# Editing a minibinder against a GIY-YIG domain protein

The target is a protein containing a GIY-YIG domain. The binder, an 80-residue minibinder, sits against a mostly helical patch near its C-terminus. All structures and outcomes here are computed predictions, and nothing about binding has been measured.

Target sequence: MSEQTSIWFLYVIRTAKQSLYTGITTDVQRRLRQHQNNKGAKHLKGHQDLKVVYQVKVGGRSLALKLEYRIKHLSKKDKEALIIQSPDLNNLLKLLDK

Starting binder: QEEIISIRDIKRVLAELSRSSPDPRIRELARRYLEFFNTYYGDDESISLSEFRRLFAFNPRLRRIVLRRARRAARRRRQQ

A model of the two together, with the target as the first chain:
């Protein structure tokens, strides 16, 4: 039951002020609650009304980390375009490969 | 020269779909796309067909509807 066999998800949270946070986790709802209770990422502290606006099942942690890095470095416009497109994993990989 | 598509036409079609499509998934998706275009594009802008296809790449039913109606609107303006 090691974390190495866990299934990882990539997710994006929007704050009430419309900023975007990208992360990975094995349990998106647990992680969202941690952020809302100020137990998660530092830059989300003090934000109420956080909303998961995108998530995708990735599988392995290594790929999830690579995708997290790639998505974090998109412009806000390109992150918003990604969110509205809402790709599954295969389509996300195709989108980022370009 | 590659075809361009008016942002105003795209927004108008999305607004119509968000109000009146019989498919609730299409209504919600159109609303989300309309918010996106309102935020990042001015009404007097246009985008290439390639960029339009990229933005709708994973929503092909909505893409087909919006493209068809935007083309129809452009054709009507040329006939006036």
């Amino acid at each position: 039951m090691s974390e190495q066999t866990s299934i990882w998800f990539l997710y994006v949270i929007r704050t009430a002020k419309q900023s975007l946070y990208t992360g990975i986790t094995t349990d998106v709802q647990r992680r969202l609650r941690q952020h809302q209770n100020n137990k998660g990422a530092k830059h989300l502290k003090g934000h109420q009304d956080l909303k998961v606006v995108y998530q995708v099942k990735v599988g392995g942690r290594s790929l999830a980390l690579k995708l997290e890095y790639r998505i974090k470095h998109l412009s806000k416009k390109d992150k918003e375009a990604l969110i509205i497109q809402s790709p599954d994993l295969n389509n996300l990989l195709k989108l980022l490969d370009k | 020269q590659e075809e361009i598509i008016s942002i105003r036409d795209i927004k108008r079609v999305l607004a119509e779909l968000s109000r009146s499509s019989p498919d609730p998934r299409i209504r919600e998706l159109a609303r989300r796309y309309l918010e996106f275009f309102n935020t990042y594009y001015g009404d007097d802008e246009s985008i290439s067909l390639s960029e339009f296809r990229r933005l709708f790449a994973f929503n092909p039913r909505l893409r087909r509807i919006v493209l068809r109606r935007a083309r129809r609107a452009a054709r009507r303006r040329r006939q006036q």

At the start, the binder's second helix lays Arg32, Tyr33, Phe36 and Tyr40 along the target's Lys77, Glu80, Ala81 and Ile84, with binder Tyr41 also against Lys77. In a later loop, binder Phe58 rests on the target's Gln85, Pro87, Asn91 and Leu95. All edits are to the binder, and each variant is compared with the reference, the best design so far.

## Variant 1

Q: What do Y33V and F58M do?

A: Predicted affinity is lower. Binder Tyr33 covers target Ile84 in the reference, and Phe58 lies by target Pro87. Both rings go, and the variant has no reliable pose, so either edit could be responsible.

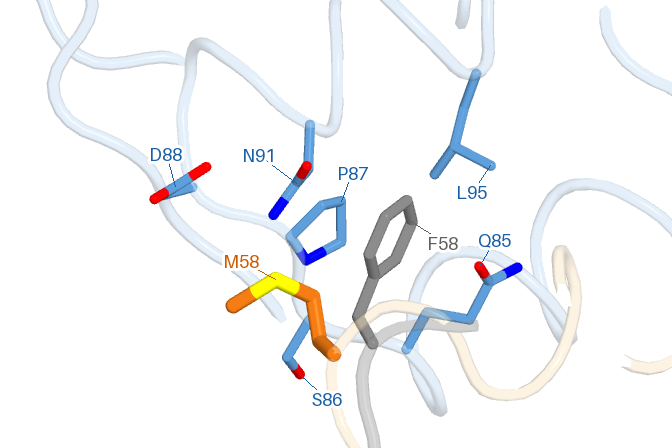
F58M near target Gln85, Pro87, Asn91 and Leu95, with the old side chain gray, the new one orange and the target blue. Only one of the repeated predictions is pictured each time, with dashes for its possible hydrogen bonds; a bond that most other predictions lack is treated as absent in the text.

## Variant 2

Q: How do F36I and F58L fare?

A: The calculation disfavors them. Binder Phe36 normally lies over target Glu80 and Ala81. Smaller aliphatic side chains here and at 58 may cover less surface, though the new placement is uncertain.

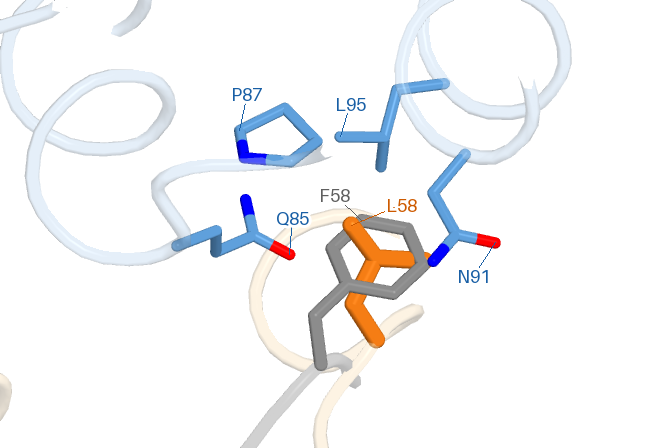
F58L beside target Gln85, Pro87, Asn91 and Leu95.

## Variant 3

Q: What comes of E16D with L55A?

A: The score is about level. Binder position 16, in the first helix, has no lasting target contact either way. In the third helix, Leu55 grazes target Ala81 and Gln85, and alanine only Gln85. Binder Phe58 gains a backbone hydrogen bond to Gln85, but the starting design remains the reference.

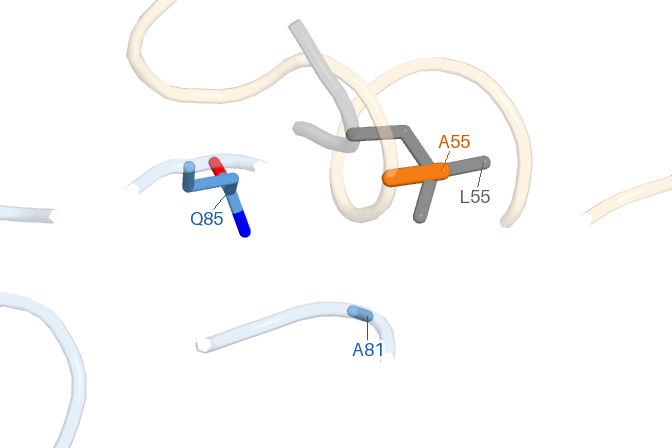
L55A beside target Ala81 and Gln85.

## Variant 4

Q: What about Y33K and R54F?

A: They underperform in silico, and no dependable pose emerges. A charged lysine is plausibly a poor partner for the target's nonpolar Ile84. Binder Arg54 bonds to target Gln85 through its backbone, which phenylalanine could in principle also do.

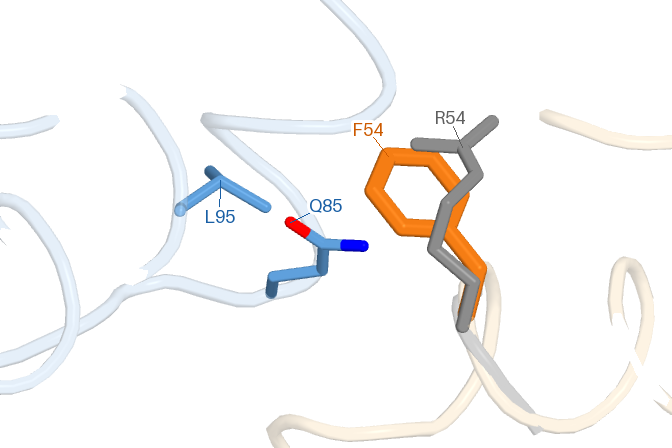
R54F, laid onto the earlier design's pose, with target Gln85 and Leu95.

## Variant 5

Q: What happens with Y40L and Y41F?

A: The variant is inferior by the score. Both binder tyrosines lean on target Lys77, and Tyr40 also on Glu80. Losing two hydroxyls and a ring may suit this charged patch poorly, but the pose is too uncertain to tell.

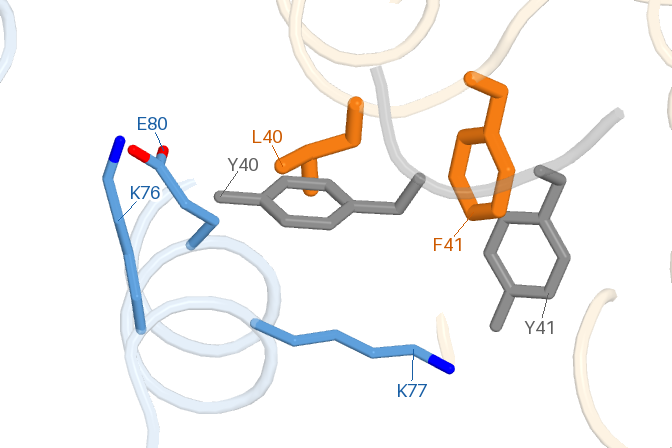
Y40L and Y41F near target Lys76, Lys77 and Glu80.

## Variant 6

Q: Where do L55E and F58M lead?

A: Predicted affinity is about the same, though the pose is unreliable. An acid replaces the binder leucine beside target Ala81 and Gln85, and a flexible chain replaces the ring on Pro87. The contacts cannot explain the tie, and neither edit is kept.

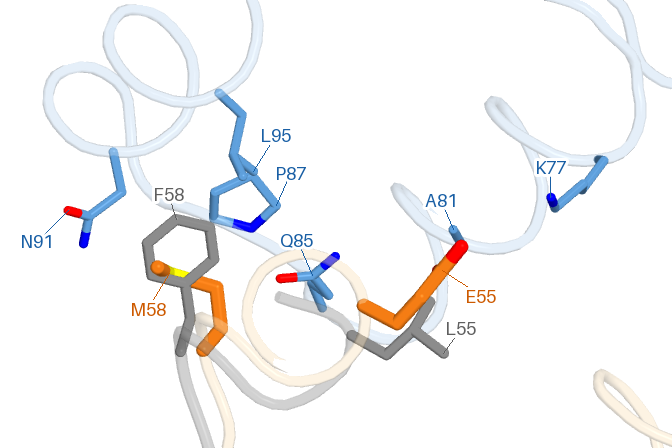
L55E and F58M with target Lys77, Ala81, Gln85 and Pro87.

## Variant 7

Q: What is the effect of Y33F and Y41E?

A: The pair is disfavored by the calculation. Binder position 33 keeps a ring but loses its hydroxyl, while 41 trades its ring for an acid. Glutamate could in principle pair with target Lys77, but no trustworthy pose supports that.

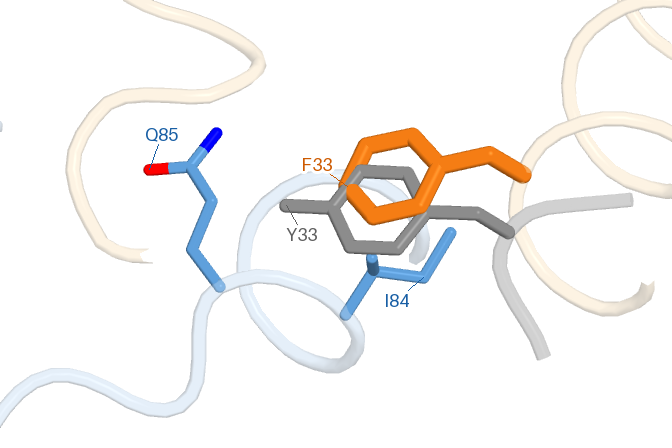
Y33F beside target Ile84 and Gln85.

## Variant 8

Q: How does E16D fare with L55I?

A: This variant outperforms the reference in silico and replaces it, carrying both edits forward. Binder Asp16 makes no steady contact, Ile55 brushes target Gln85, and Phe58 gains a backbone hydrogen bond to Gln85. Variant 3 has that bond too and differs only at 55, so isoleucine accounts for the edge over alanine. Its branched shape may support the neighboring loop.

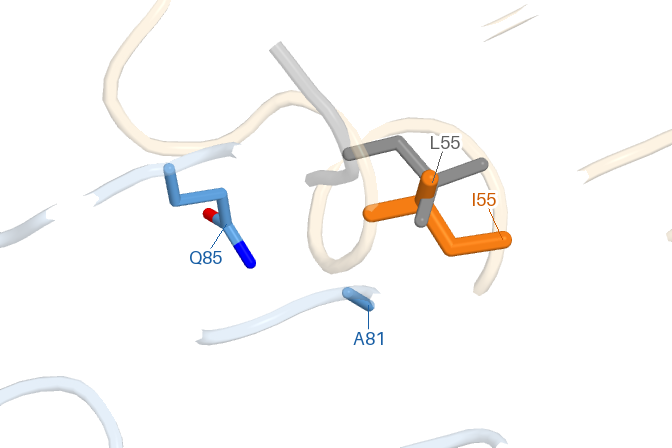
L55I beside target Ala81 and Gln85.

## Variant 9

Q: What do A57L and R78A bring?

A: The calculation shows no clear preference, so the reference stays. Binder loop position 57 bonds to target Gln85 through its backbone as either alanine or leucine. Position 78, in the fourth helix, has no stable target contact before or after.

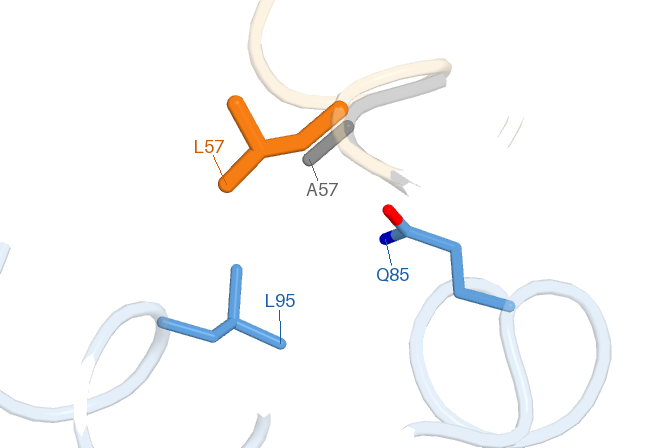
A57L near target Gln85 and Leu95.

## Variant 10

Q: What follows from A57Q and N59Y?

A: Predicted affinity falls. Binder Gln57 still hydrogen-bonds to target Gln85. Where Asn59 only skims the target, Tyr59 presses on Gln85 and bonds to the backbone of Ile84 and Gln85. However, binder Arg32 loses its packing on Ile84 and Phe58 its backbone bond to Gln85, which may outweigh the additions.

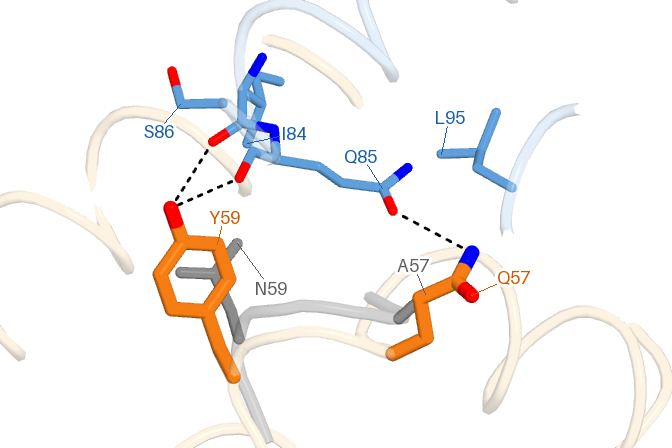
A57Q and N59Y with target Ile84, Gln85 and Ser86.

## Variant 11

Q: How do R54L and N59L compare?

A: They are far superior by the score, and both enter the new reference. Binder Leu59 settles against target Gln85, turning a glancing contact into real packing. Position 54 gives up its backbone bond to Gln85 and now only grazes it, while binder Phe58 leaves target Leu95. Nonpolar cover for Gln85 is a plausible cause, but the two edits cannot be separated.

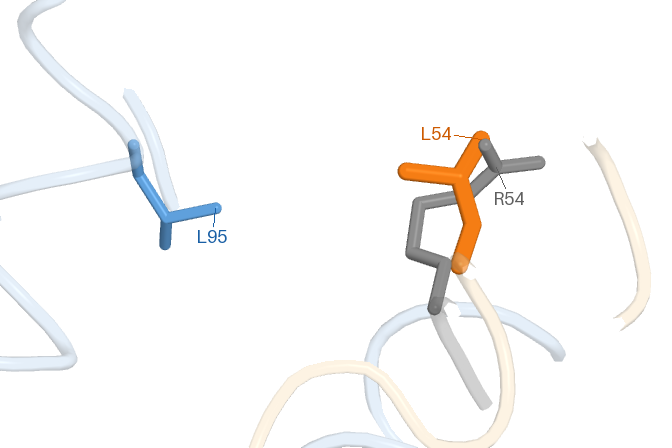
R54L with target Leu95.

## Variant 12

Q: What results from D43G and A57L?

A: In silico it is a draw, and neither edit is retained. Binder loop position 43 makes no steady contact in either form, and Leu57 preserves the backbone bond to target Gln85. Binder Phe58 regains target Leu95 without evident benefit.

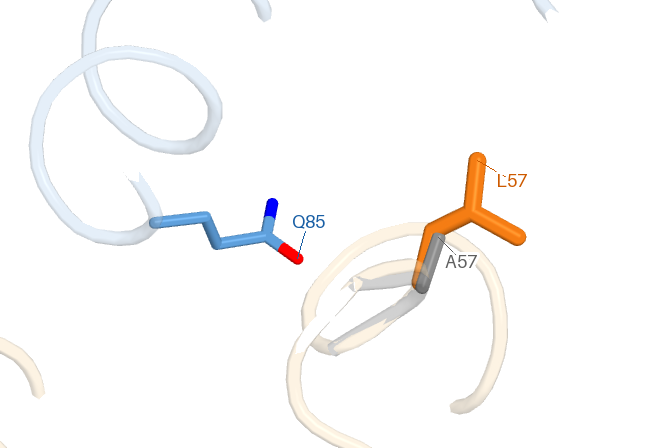
A57L beside target Gln85.

## Variant 13

Q: What do Y33F and F58M do together?

A: Predicted affinity is much lower. Binder Phe33 still rests on target Ile84. Met58 keeps the backbone bond to Gln85 and the packing on Gln85 and Asn91, but loses Pro87. Aromatic rings stack well on proline, so this loss may matter, although F58M is part of a tie in variant 6 and the missing hydroxyl at 33 could contribute.

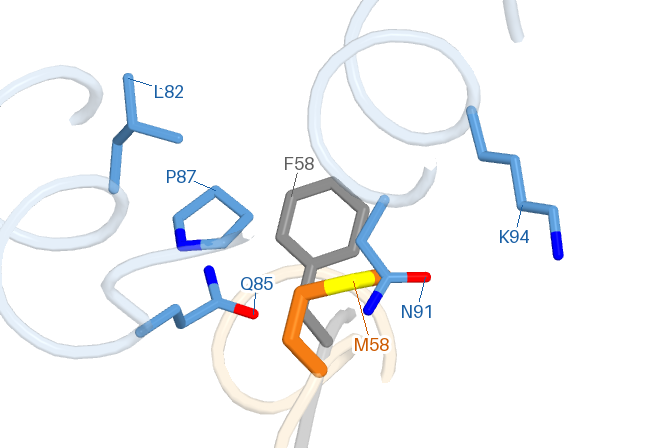
F58M near target Gln85, Pro87 and Asn91.

## Variant 14

Q: And Y33K with F36Y?

A: The calculation strongly disfavors them and finds no convincing pose. In the reference, binder Phe36 spans target Lys77, Glu80, Ala81 and Ile84, with Tyr33 also on Ile84. Adding a charge and a hydroxyl may spoil this close packing.

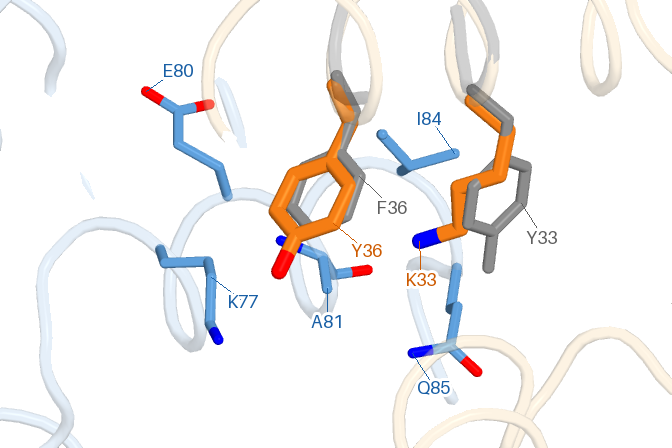
Y33K and F36Y, laid onto the earlier design's pose, with target Glu80, Ala81 and Ile84.

## Variant 15

Q: What becomes of the design with A57P and F58K?

A: It underperforms by a wide margin in silico, with its placement unresolved. Both binder positions normally bond to target Gln85 through the backbone. Proline lacks an amide hydrogen and may distort the loop, while lysine offers no flat face for target Pro87.

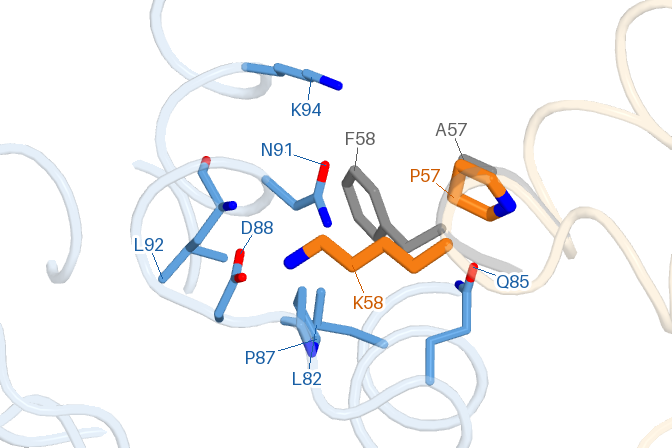
A57P and F58K, laid onto the earlier design's pose, near target Gln85, Pro87 and Asn91.

## Variant 16

Q: How do Y41F and L59A turn out?

A: They are far inferior by the score. In the reference, binder Tyr41 both packs against and hydrogen-bonds to target Lys77, and Leu59 covers target Gln85. Removing the hydroxyl and trimming the leucine could weaken both spots, though the resulting pose is doubtful.

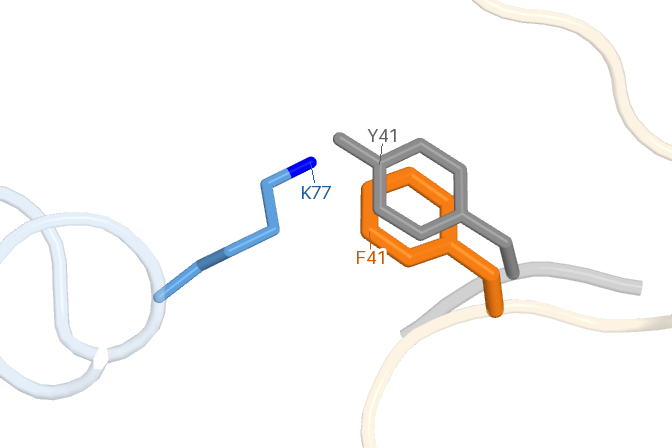
Y41F beside target Lys77.

## Variant 17

Q: What is the outcome of Y40S and L59F?

A: Predicted affinity drops sharply, and there is no reliable pose. Serine is probably too short to replace binder Tyr40 across target Lys77 and Glu80. A rigid ring at 59 may also fit target Gln85 less well than leucine.

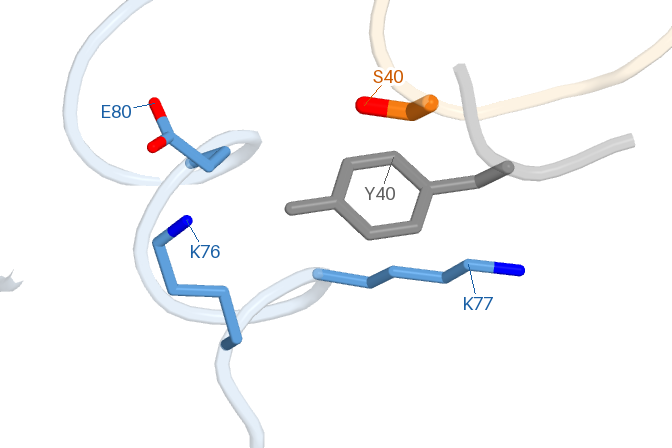
Y40S near target Lys76, Lys77 and Glu80.

## What this target wants

The best design is variant 11, which carries E16D, R54L, L55I and N59L. It is far superior to the start by the score, and its interface is predicted with confidence.

Final binder: QEEIISIRDIKRVLADLSRSSPDPRIRELARRYLEFFNTYYGDDESISLSEFRLIFAFLPRLRRIVLRRARRAARRRRQQ

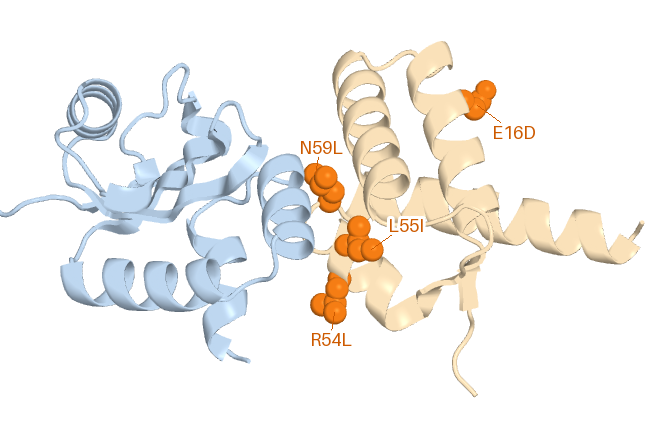
The final complex, with the target pale blue, the binder pale orange and side chains that differ from the start as orange spheres.

The predictions favor an aromatic face on the target's helix: binder Tyr33 on Ile84, Phe36 across Lys77 to Ile84, Tyr40 on Lys77 and Glu80, and Tyr41 hydrogen-bonded to Lys77. Binder Arg32 adds packing on Ile84, and Glu51 forms a salt bridge with Lys77, though neither is tested by an edit.

Target Gln85 is the other anchor, bonded by the binder's backbone at 55, 57 and 58. Here the calculation favors isoleucine at 55, leucines at 54 and 59 as a pair, and Phe58 reaching target Pro87 and Asn91. Position 57 accepts alanine or leucine.

The predictions argue against replacing the aromatic residues at 33, 36, 40 and 41, even conservatively, against proline at 57 with lysine at 58, and against alanine or a ring at 59. Because edits come in pairs, these cautions apply more firmly to the combinations than to any single residue.